# Fitting a minibinder to a DUF1871 family protein

Aromatic rings and acidic side chains make awkward neighbours for a binder to satisfy. Rings favor a close, nonpolar cover, while carboxylates need water or a polar partner. This site, on a DUF1871 family protein from Roseateles sp., presents both.

Target sequence: MNSGLHYDQALAIVGSAIQAWDPFGLAADGAPPDEYAQEVASIVARIPRCRSEAELAAAISGVFTESFESDTFTVANCSEPARRAYTGLVGAGLLQPA

Starting binder, a 69-residue minibinder: MSFKLKEYIKNLSFEELREVMRVLYRNADRVLAGEYEALIREVKREVSADLSDEEIRLIVEFVRERLQR

Predicted complex (target, then binder):
Amino acid sequence: MNSGLHYDQALAIVGSAIQAWDPFGLAADGAPPDEYAQEVASIVARIPRCRSEAELAAAISGVFTESFESDTFTVANCSEPARRAYTGLVGAGLLQPA
Amino acid sequence: MSFKLKEYIKNLSFEELREVMRVLYRNADRVLAGEYEALIREVKREVSADLSDEEIRLIVEFVRERLQR
């Protein structure tokens, strides 16, 4: 059982979804690809408790709200990155649908 | 300081917050150098939100801390 490999895979999947979402448009301005790494790690830590796309959206919403202290990161506003990450995590066997 | 930032960030729309963050990350070298007057001018030129100098300075400090982590 290689937990470190699964953790790295989860980081890559979630990181890709958050980078694709890019809520502040930072990639066009040359920000490093790991700018959201702290948020990605926090989201990955919540995955064992997520059984649905909606729960993943809530995890993303909570992490970004805490990081940026802003009400703009509603569950609804986080639904797109949640869908991308959920699809990837389920496809990799890292999240089991309810 | 963090209380002021929290209150300030909560008062911006998502689109306004996005615009400010983009300007600041585009100017990351100035943010790290603490060039507040230049950054205030750039944000006011680029962002449609009506932000005071003090509000912009707080966001600059927030981004500066993120860039230094």
């Amino acid at each position: 059982m290689n937990s470190g490999l699964h953790y790295d895979q989860a980081l890559a999947i979630v990181g890709s979804a958050i980078q694709a979402w890019d809520p502040f448009g930072l990639a066009a301005d040359g920000a490093p690809p790991d700018e959201y790494a702290q948020e990605v790690a926090s989201i990955v830590a919540r995955i064992p408790r997520c059984r649905s796309e909606a729960e993943l959206a809530a995890a993303i919403s909570g992490v970004f709200t805490e990081s940026f202290e802003s009400d703009t990161f509603t569950v609804a506003n986080c639904s797109e990155p949640a869908r991308r990450a959920y699809t990837g995590l389920v496809g990799a066997g890292l999240l089991q649908p309810a | 300081m963090s209380f002021k930032l929290k209150e300030y960030i909560k008062n911006l729309s998502f689109e306004e917050l996005r615009e400010v963050m983009r300007v600041l990350y585009r100017n990351a070298d100035r943010v790290l150098a603490g060039e507040y007057e230049a950054l205030i001018r750039e944000v006011k030129r680029e962002v449609s939100a009506d932000l005071s100098d003090e509000e912009i300075r707080l966001i600059v400090e927030f981004v500066r801390e993120r860039l230094q982590r």

All structures and binding outcomes here are predictions from computer-built interfaces, not measurements. Each step edits the running best and is compared with it. Edited positions always belong to the binder.

## Step 1

Q: Which way does predicted affinity move with F to Y at position 14 and R to Y at position 18?

A: Downward. In the starting design, both positions lie on helix 1, with F14 against target P23, T72 and F73, and R18 against target P23 and F24. The edited binder cannot be placed reliably, so the contacts offer no explanation.

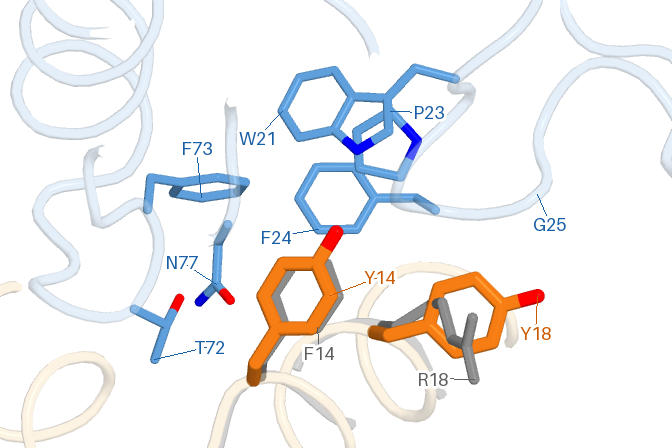
F to Y at 14 and R to Y at 18 near target P23, F24 and F73, with old side chains gray, new ones orange and target residues blue. Throughout, dashed lines are the polar contacts of just the one model drawn; the text follows the consensus of the predictions, so the two can differ.

## Step 2

Q: Is R to K at position 22 good or bad for predicted binding?

A: Neither. Lysine keeps this helix 1 position's salt bridge to target D29 and its hydrogen bond to the target G25 backbone, though it loses contact with target F24. Either positive side chain seems adequate, and R22 stays.

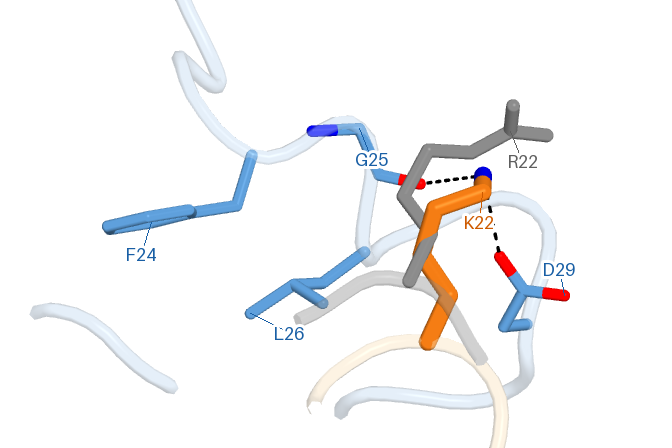
R to K at 22, with target F24, G25 and D29.

## Step 3

Q: What binding outcome is expected from R to T at position 18?

A: Improved binding. Threonine touches target P23 and F24, as arginine did. Binder R22 gains a hydrogen bond to the target P23 backbone, and binder Y25 picks up the target F24 ring, which binder L17 leaves. A compact residue may let the helix settle better here. T18 joins the running best.

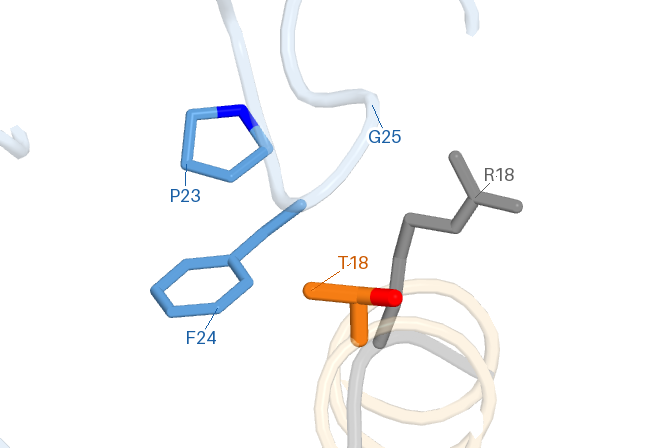
R to T at 18, with target P23, F24 and G25.

## Step 4

Q: Where do K to I at position 6 and F to N at position 14 send predicted affinity?

A: Sharply downward. Binder K6, in the opening loop, had a backbone hydrogen bond to target E69, and F14 lay against target T72, F73 and N77. No dependable pose emerges. Swapping a ring for a small amide plausibly costs nonpolar contact, but either edit could be responsible.

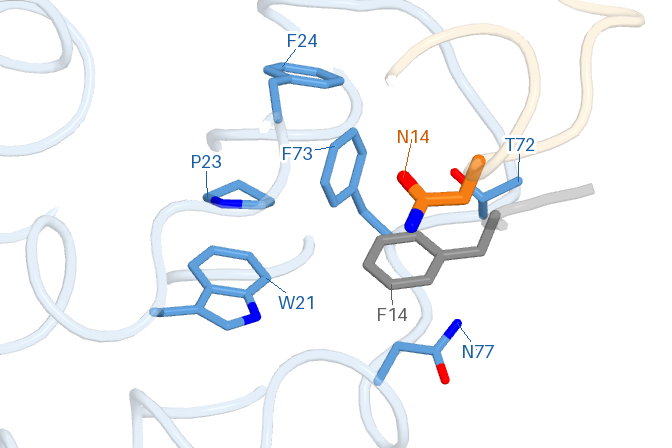
F to N at 14, with target T72, F73 and N77.

## Step 5

Q: Good or bad in the model: F to L at position 14 with R to S at position 22?

A: Very bad. Leucine is nonpolar but lacks the flat face that F14 offered target F73. Serine is probably too short to replace R22's hydrogen bond to the target P23 backbone. With the pose uncertain, both explanations remain guesses.

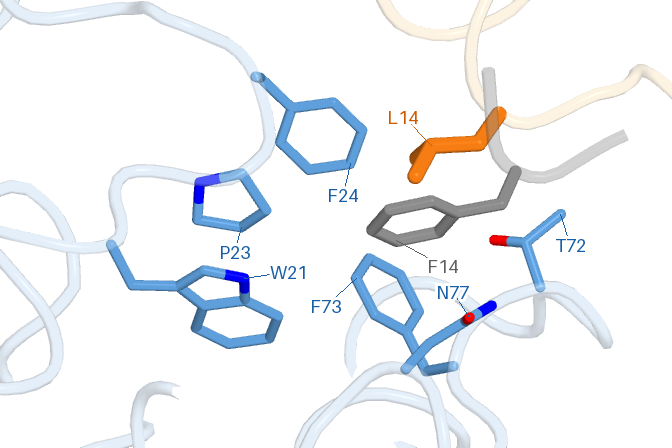
F to L at 14, with target T72, F73 and N77.

## Step 6

Q: How is binding predicted to respond to M to S at position 1 and L to F at position 17?

A: It improves greatly. On helix 1, L17 reached only target F73, whereas F17 meets target F24, F68, S70 and F73, apparently filling out an aromatic cluster. Binder M21 gains contact with target F68, and binder L5 gains a backbone hydrogen bond to target E69. Position 1 has no lasting contact either way, so F17 is the likelier cause, though it is not tested alone. Both edits carry forward.

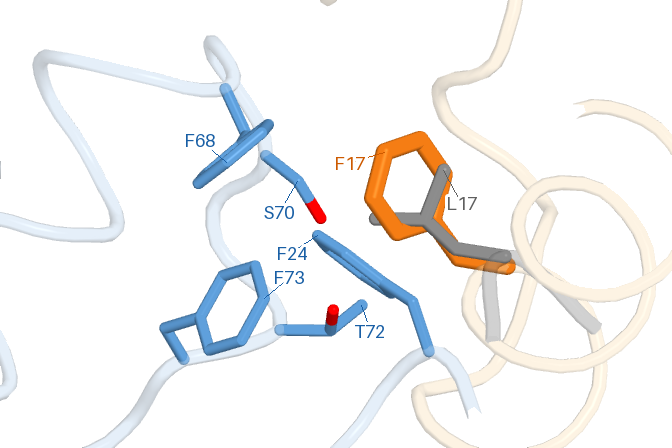
L to F at 17, with target F24, F68, S70 and F73.

## Step 7

Q: Does predicted affinity rise or fall with L to S at position 5 and F to L at position 14?

A: It falls steeply. L14 keeps phenylalanine's neighbours, target T72, F73 and N77. In the loop, however, S5 loses leucine's contact and backbone hydrogen bond with target E69, and binder K6 loses its backbone pairing there too. Leucine may hold the loop in place, although the smaller residue at 14 could also contribute.

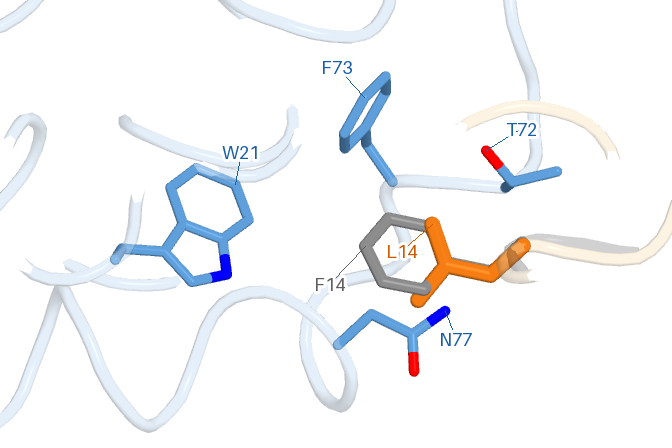
F to L at 14, with target W21, T72, F73 and N77.

## Step 8

Q: Are R to Y at position 66 and L to N at position 67 expected to help or hurt binding?

A: They hurt badly. On helix 3, R66 formed salt bridges with target E35 and E39 while resting on target F68. Tyrosine still touches that ring and hydrogen-bonds to target Q38 and E39, but carries no charge, a likely drawback beside these acids. N67 gives up a faint contact with target E35, and binder Y25 loses its hydrogen bond to the same glutamate.

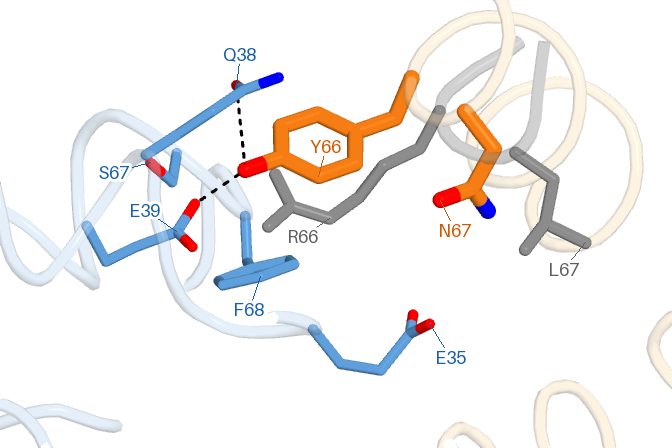
R to Y at 66 and L to N at 67, with target E35, Q38, E39 and F68.

## Step 9

Q: What is the computed outcome of L to E at position 12 and F to Q at position 14?

A: Severely impaired binding. Loop residue L12 only grazed target T72, while F14 covered target F73 and its neighbours. Both replacements are polar and may suit this patch poorly, but the model finds no trustworthy placement to show why.

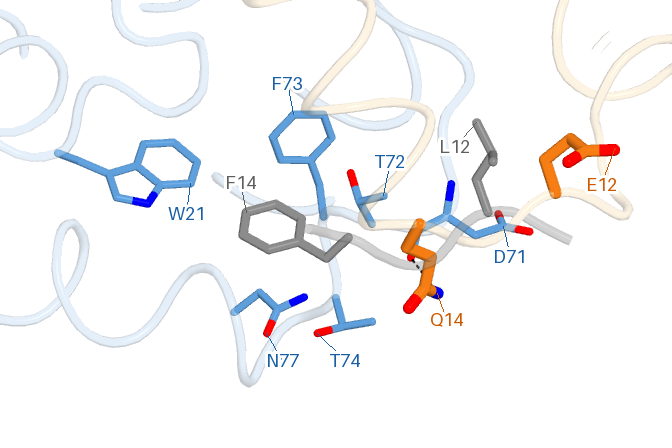
F to Q at 14 and L to E at 12, with target D71, T72 and F73.

## Step 10

Q: In which direction should affinity shift with T to Y at position 18 and Y to F at position 25?

A: Far downward in the prediction, with no reliable pose. Phenylalanine lacks the hydroxyl that Y25, on helix 1, used to hydrogen-bond to target E35. Tyrosine at 18 may crowd target P23 and F24, which would also fit step 1, but neither step isolates it.

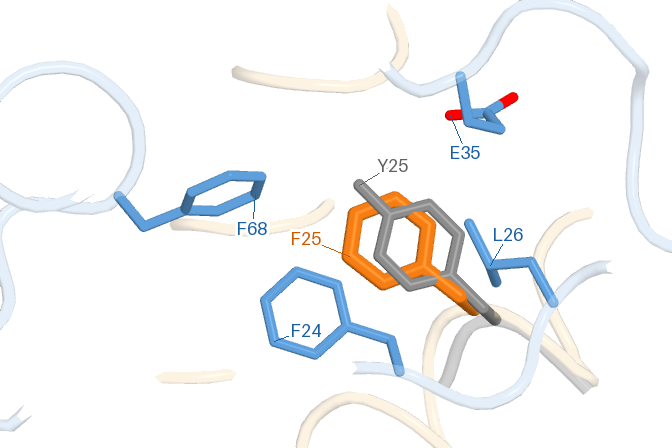
Y to F at 25, with target F24, L26 and E35.

## Step 11

Q: Good or bad for modelled binding: R to K at position 26 and R to I at position 66?

A: Decidedly bad. On helix 1, K26 touches target D29 just as arginine did. I66 retains target F68 but cannot form the salt bridges to target E35 and E39. The pose shifts, and binder K6 and R22 lose hydrogen bonds to the target backbone. The missing charge at 66 is the stronger suspect.

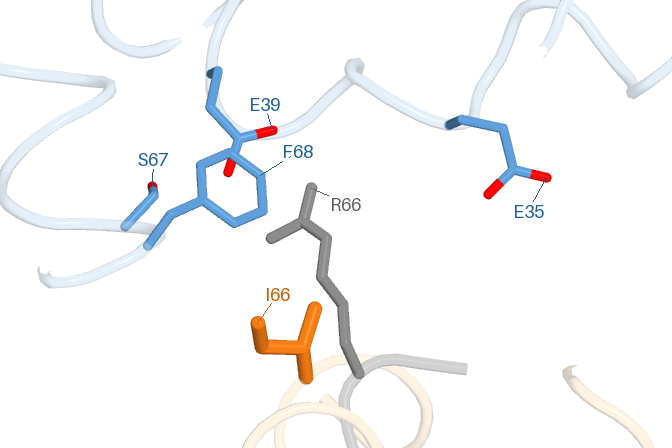
R to I at 66, with target E35, E39 and F68.

## Step 12

Q: How would you characterise predicted binding after L to P at position 5 and R to W at position 66?

A: Heavily impaired. Proline still touches target E69, but it has no backbone NH, and the hydrogen bond disappears. Tryptophan lies against target E35 and F68 without arginine's salt bridges. Binder R69 picks up a salt bridge to target E39, which apparently cannot make up for these losses.

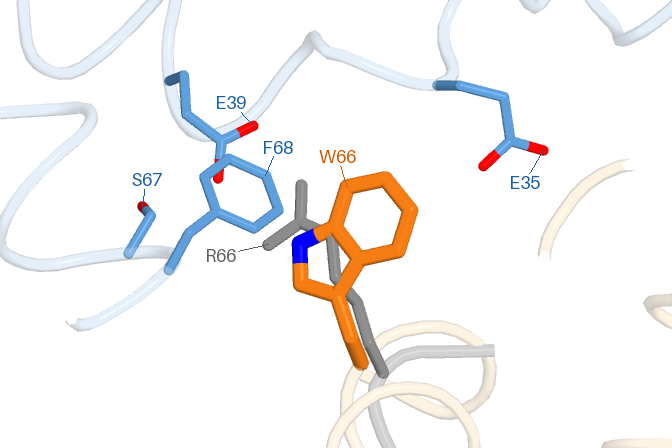
R to W at 66, with target E35, E39 and F68.

## Step 13

Q: Which way does predicted affinity go with K to S at position 4, R to E at position 57 and V to L at position 63?

A: Upward. Loop position 4 just brushes target E69 before and after, and the other two, on helix 3, make no persistent target contact. Binder R69 even loses a hydrogen bond to the target E35 backbone. The contacts do not explain the gain. All three edits enter the running best.

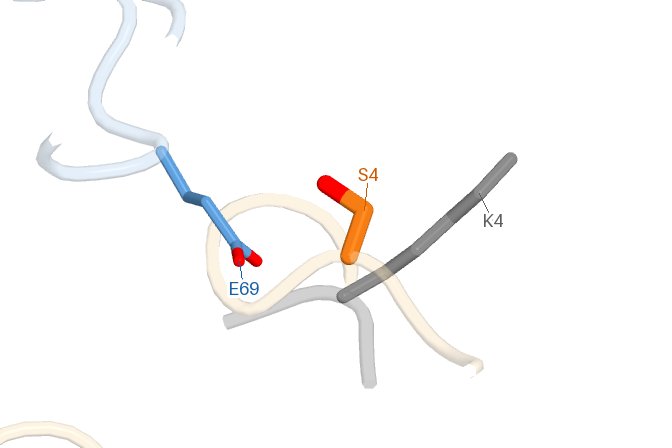
K to S at 4, with target E69.

## Step 14

Q: Is the forecast good or bad for K to E at position 6, F to M at position 17 and L to S at position 67?

A: Very bad. K6 had a salt bridge to target D71, and E6 puts a like charge beside that acid. M17 only skims target F68, S70 and T72, losing the F24 and F73 rings. S67 drops a marginal contact with target E35. Repulsion and a thinner aromatic cluster probably both matter.

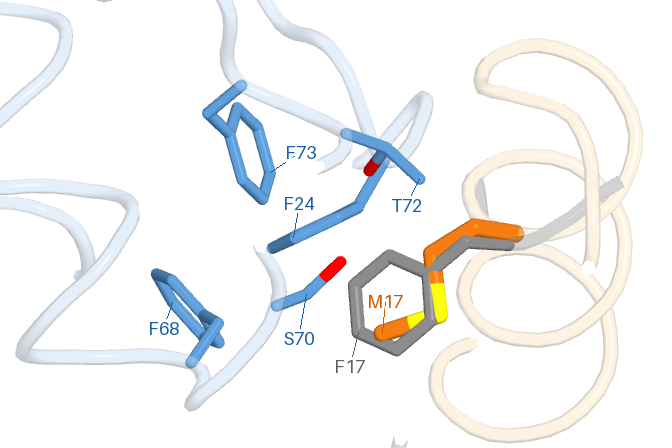
F to M at 17, with target F24, F68, S70 and F73.

## Step 15

Q: What does the model expect for binding after K to N at position 6?

A: Essentially no change. Asparagine keeps the backbone pairing with target E69 and trades the salt bridge to target D71 for hydrogen bonds with its side chain and the nearby backbone. A neutral polar partner seems sufficient here. The running best keeps K6.

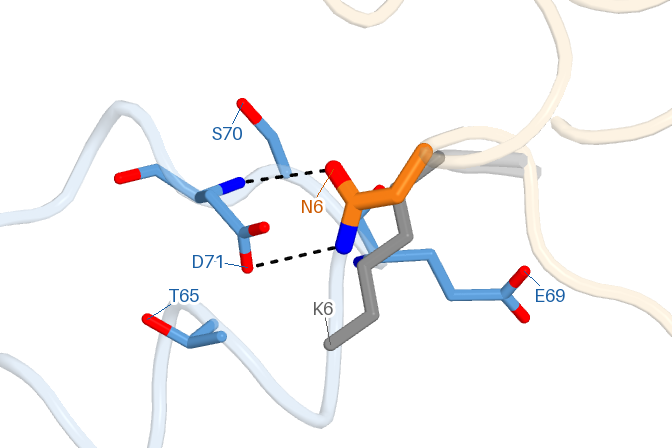
K to N at 6, with target E69, S70 and D71.

## Step 16

Q: Up or down for predicted affinity: I to M at position 59 and E to R at position 65?

A: Up. Neither helix 3 position touches the target consistently, before or after. A change in the binder's own packing, or more positive charge near an acidic site, might help, but the contacts cannot say. Both edits are kept.

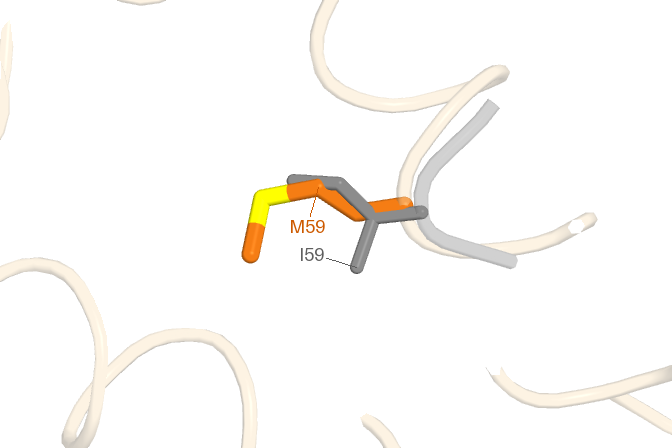
I to M at 59, with no target residue near enough to draw.

## Step 17

Q: Is Y to M at position 25 likely to be good or bad for binding?

A: Bad, the model predicts. Methionine still touches target F24, L26 and E35, but tyrosine's hydrogen bond to E35 is gone. This lone edit suggests that nonpolar contact is only part of the job, although it removes the ring along with the hydroxyl.

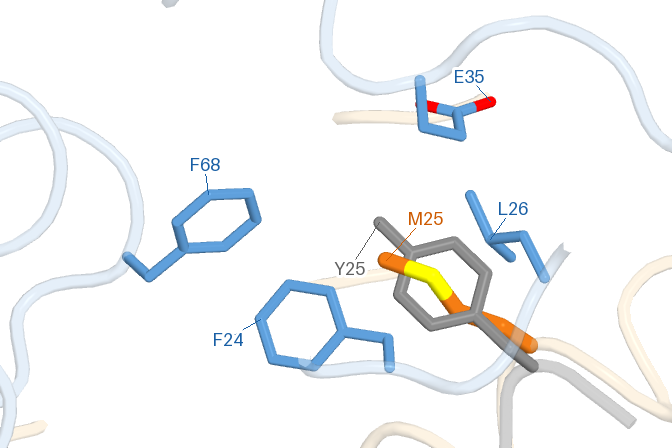
Y to M at 25, with target F24, L26 and E35.

## Step 18

Q: What is the predicted effect of S to M at position 1, E to R at position 57 and M to I at position 59?

A: Impaired binding. These edits restore starting residues at positions that have no regular target contact in either form. At least one of the earlier changes seems useful, but the contacts do not reveal which or why.

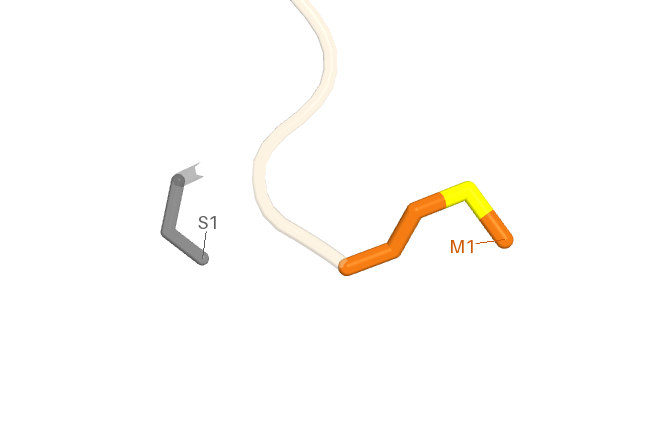
S to M at 1, with the old binder laid onto the new pose and no target residue near enough to draw.

## Step 19

Q: Where does predicted affinity head with F to W at position 14 and F to L at position 17?

A: Steeply downward. W14 keeps target W21, T72, F73 and N77 and adds P23. L17 retains only target F73, giving up F24, F68 and S70, and binder L5 and K6 lose their backbone hydrogen bonds to target E69. This roughly reverses step 6, pointing to position 17, though tryptophan's bulk may share the blame.

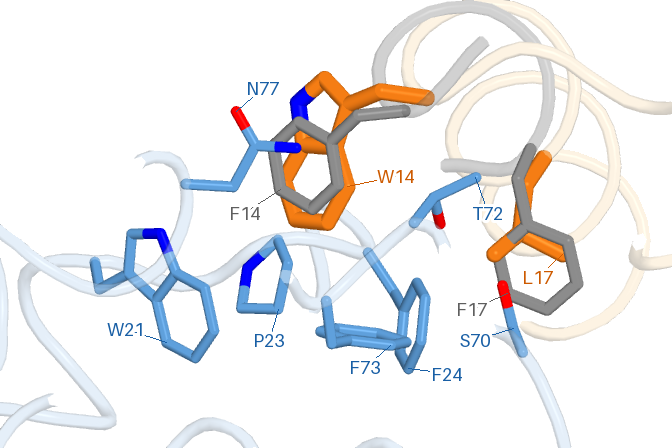
F to W at 14 and F to L at 17, with target W21, P23, F24 and F73.

## What this target wants

The overall best is the design from step 16, which combines the edits of steps 3, 6, 13 and 16. Its modelled interface is confident, and it is predicted to bind far better than the start.

Final sequence: SSFSLKEYIKNLSFEEFTEVMRVLYRNADRVLAGEYEALIREVKREVSADLSDEEIELMVEFLRRRLQR

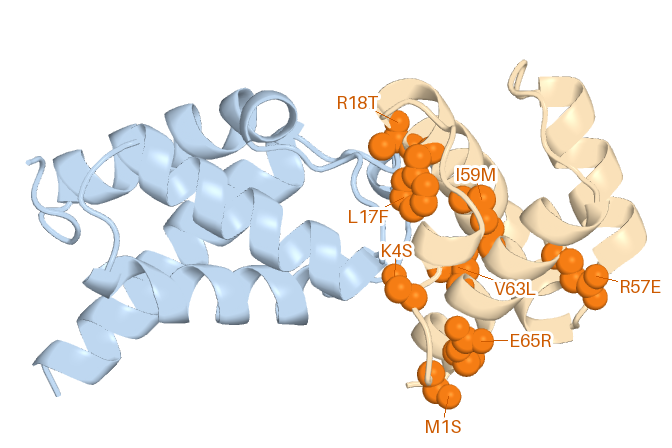
The final complex, with the target pale blue, the binder pale orange and side chains that differ from the start as orange spheres.

The predictions favor a nonpolar centre, with binder F14, F17, M21 and F62 covering target W21, F24, F68 and F73 between them. Every replacement of F14 fares worse, though always alongside another edit. Compact threonine suits position 18, beside target P23 and F24.

Around that centre, they favor polar partners for the target's acids: binder Y25 hydrogen-bonding to E35, binder R66 bridging E35 and E39, and arginine or lysine at 22, near the P23 to G25 loop. Binder L5 and K6 hold target E69 through their backbones, and asparagine serves about as well at 6.

The model suggests avoiding smaller side chains at 17, tyrosine at 18, an uncharged residue at 66, an acid facing target D71, and serine or proline at 5, though these warnings all come from combined edits.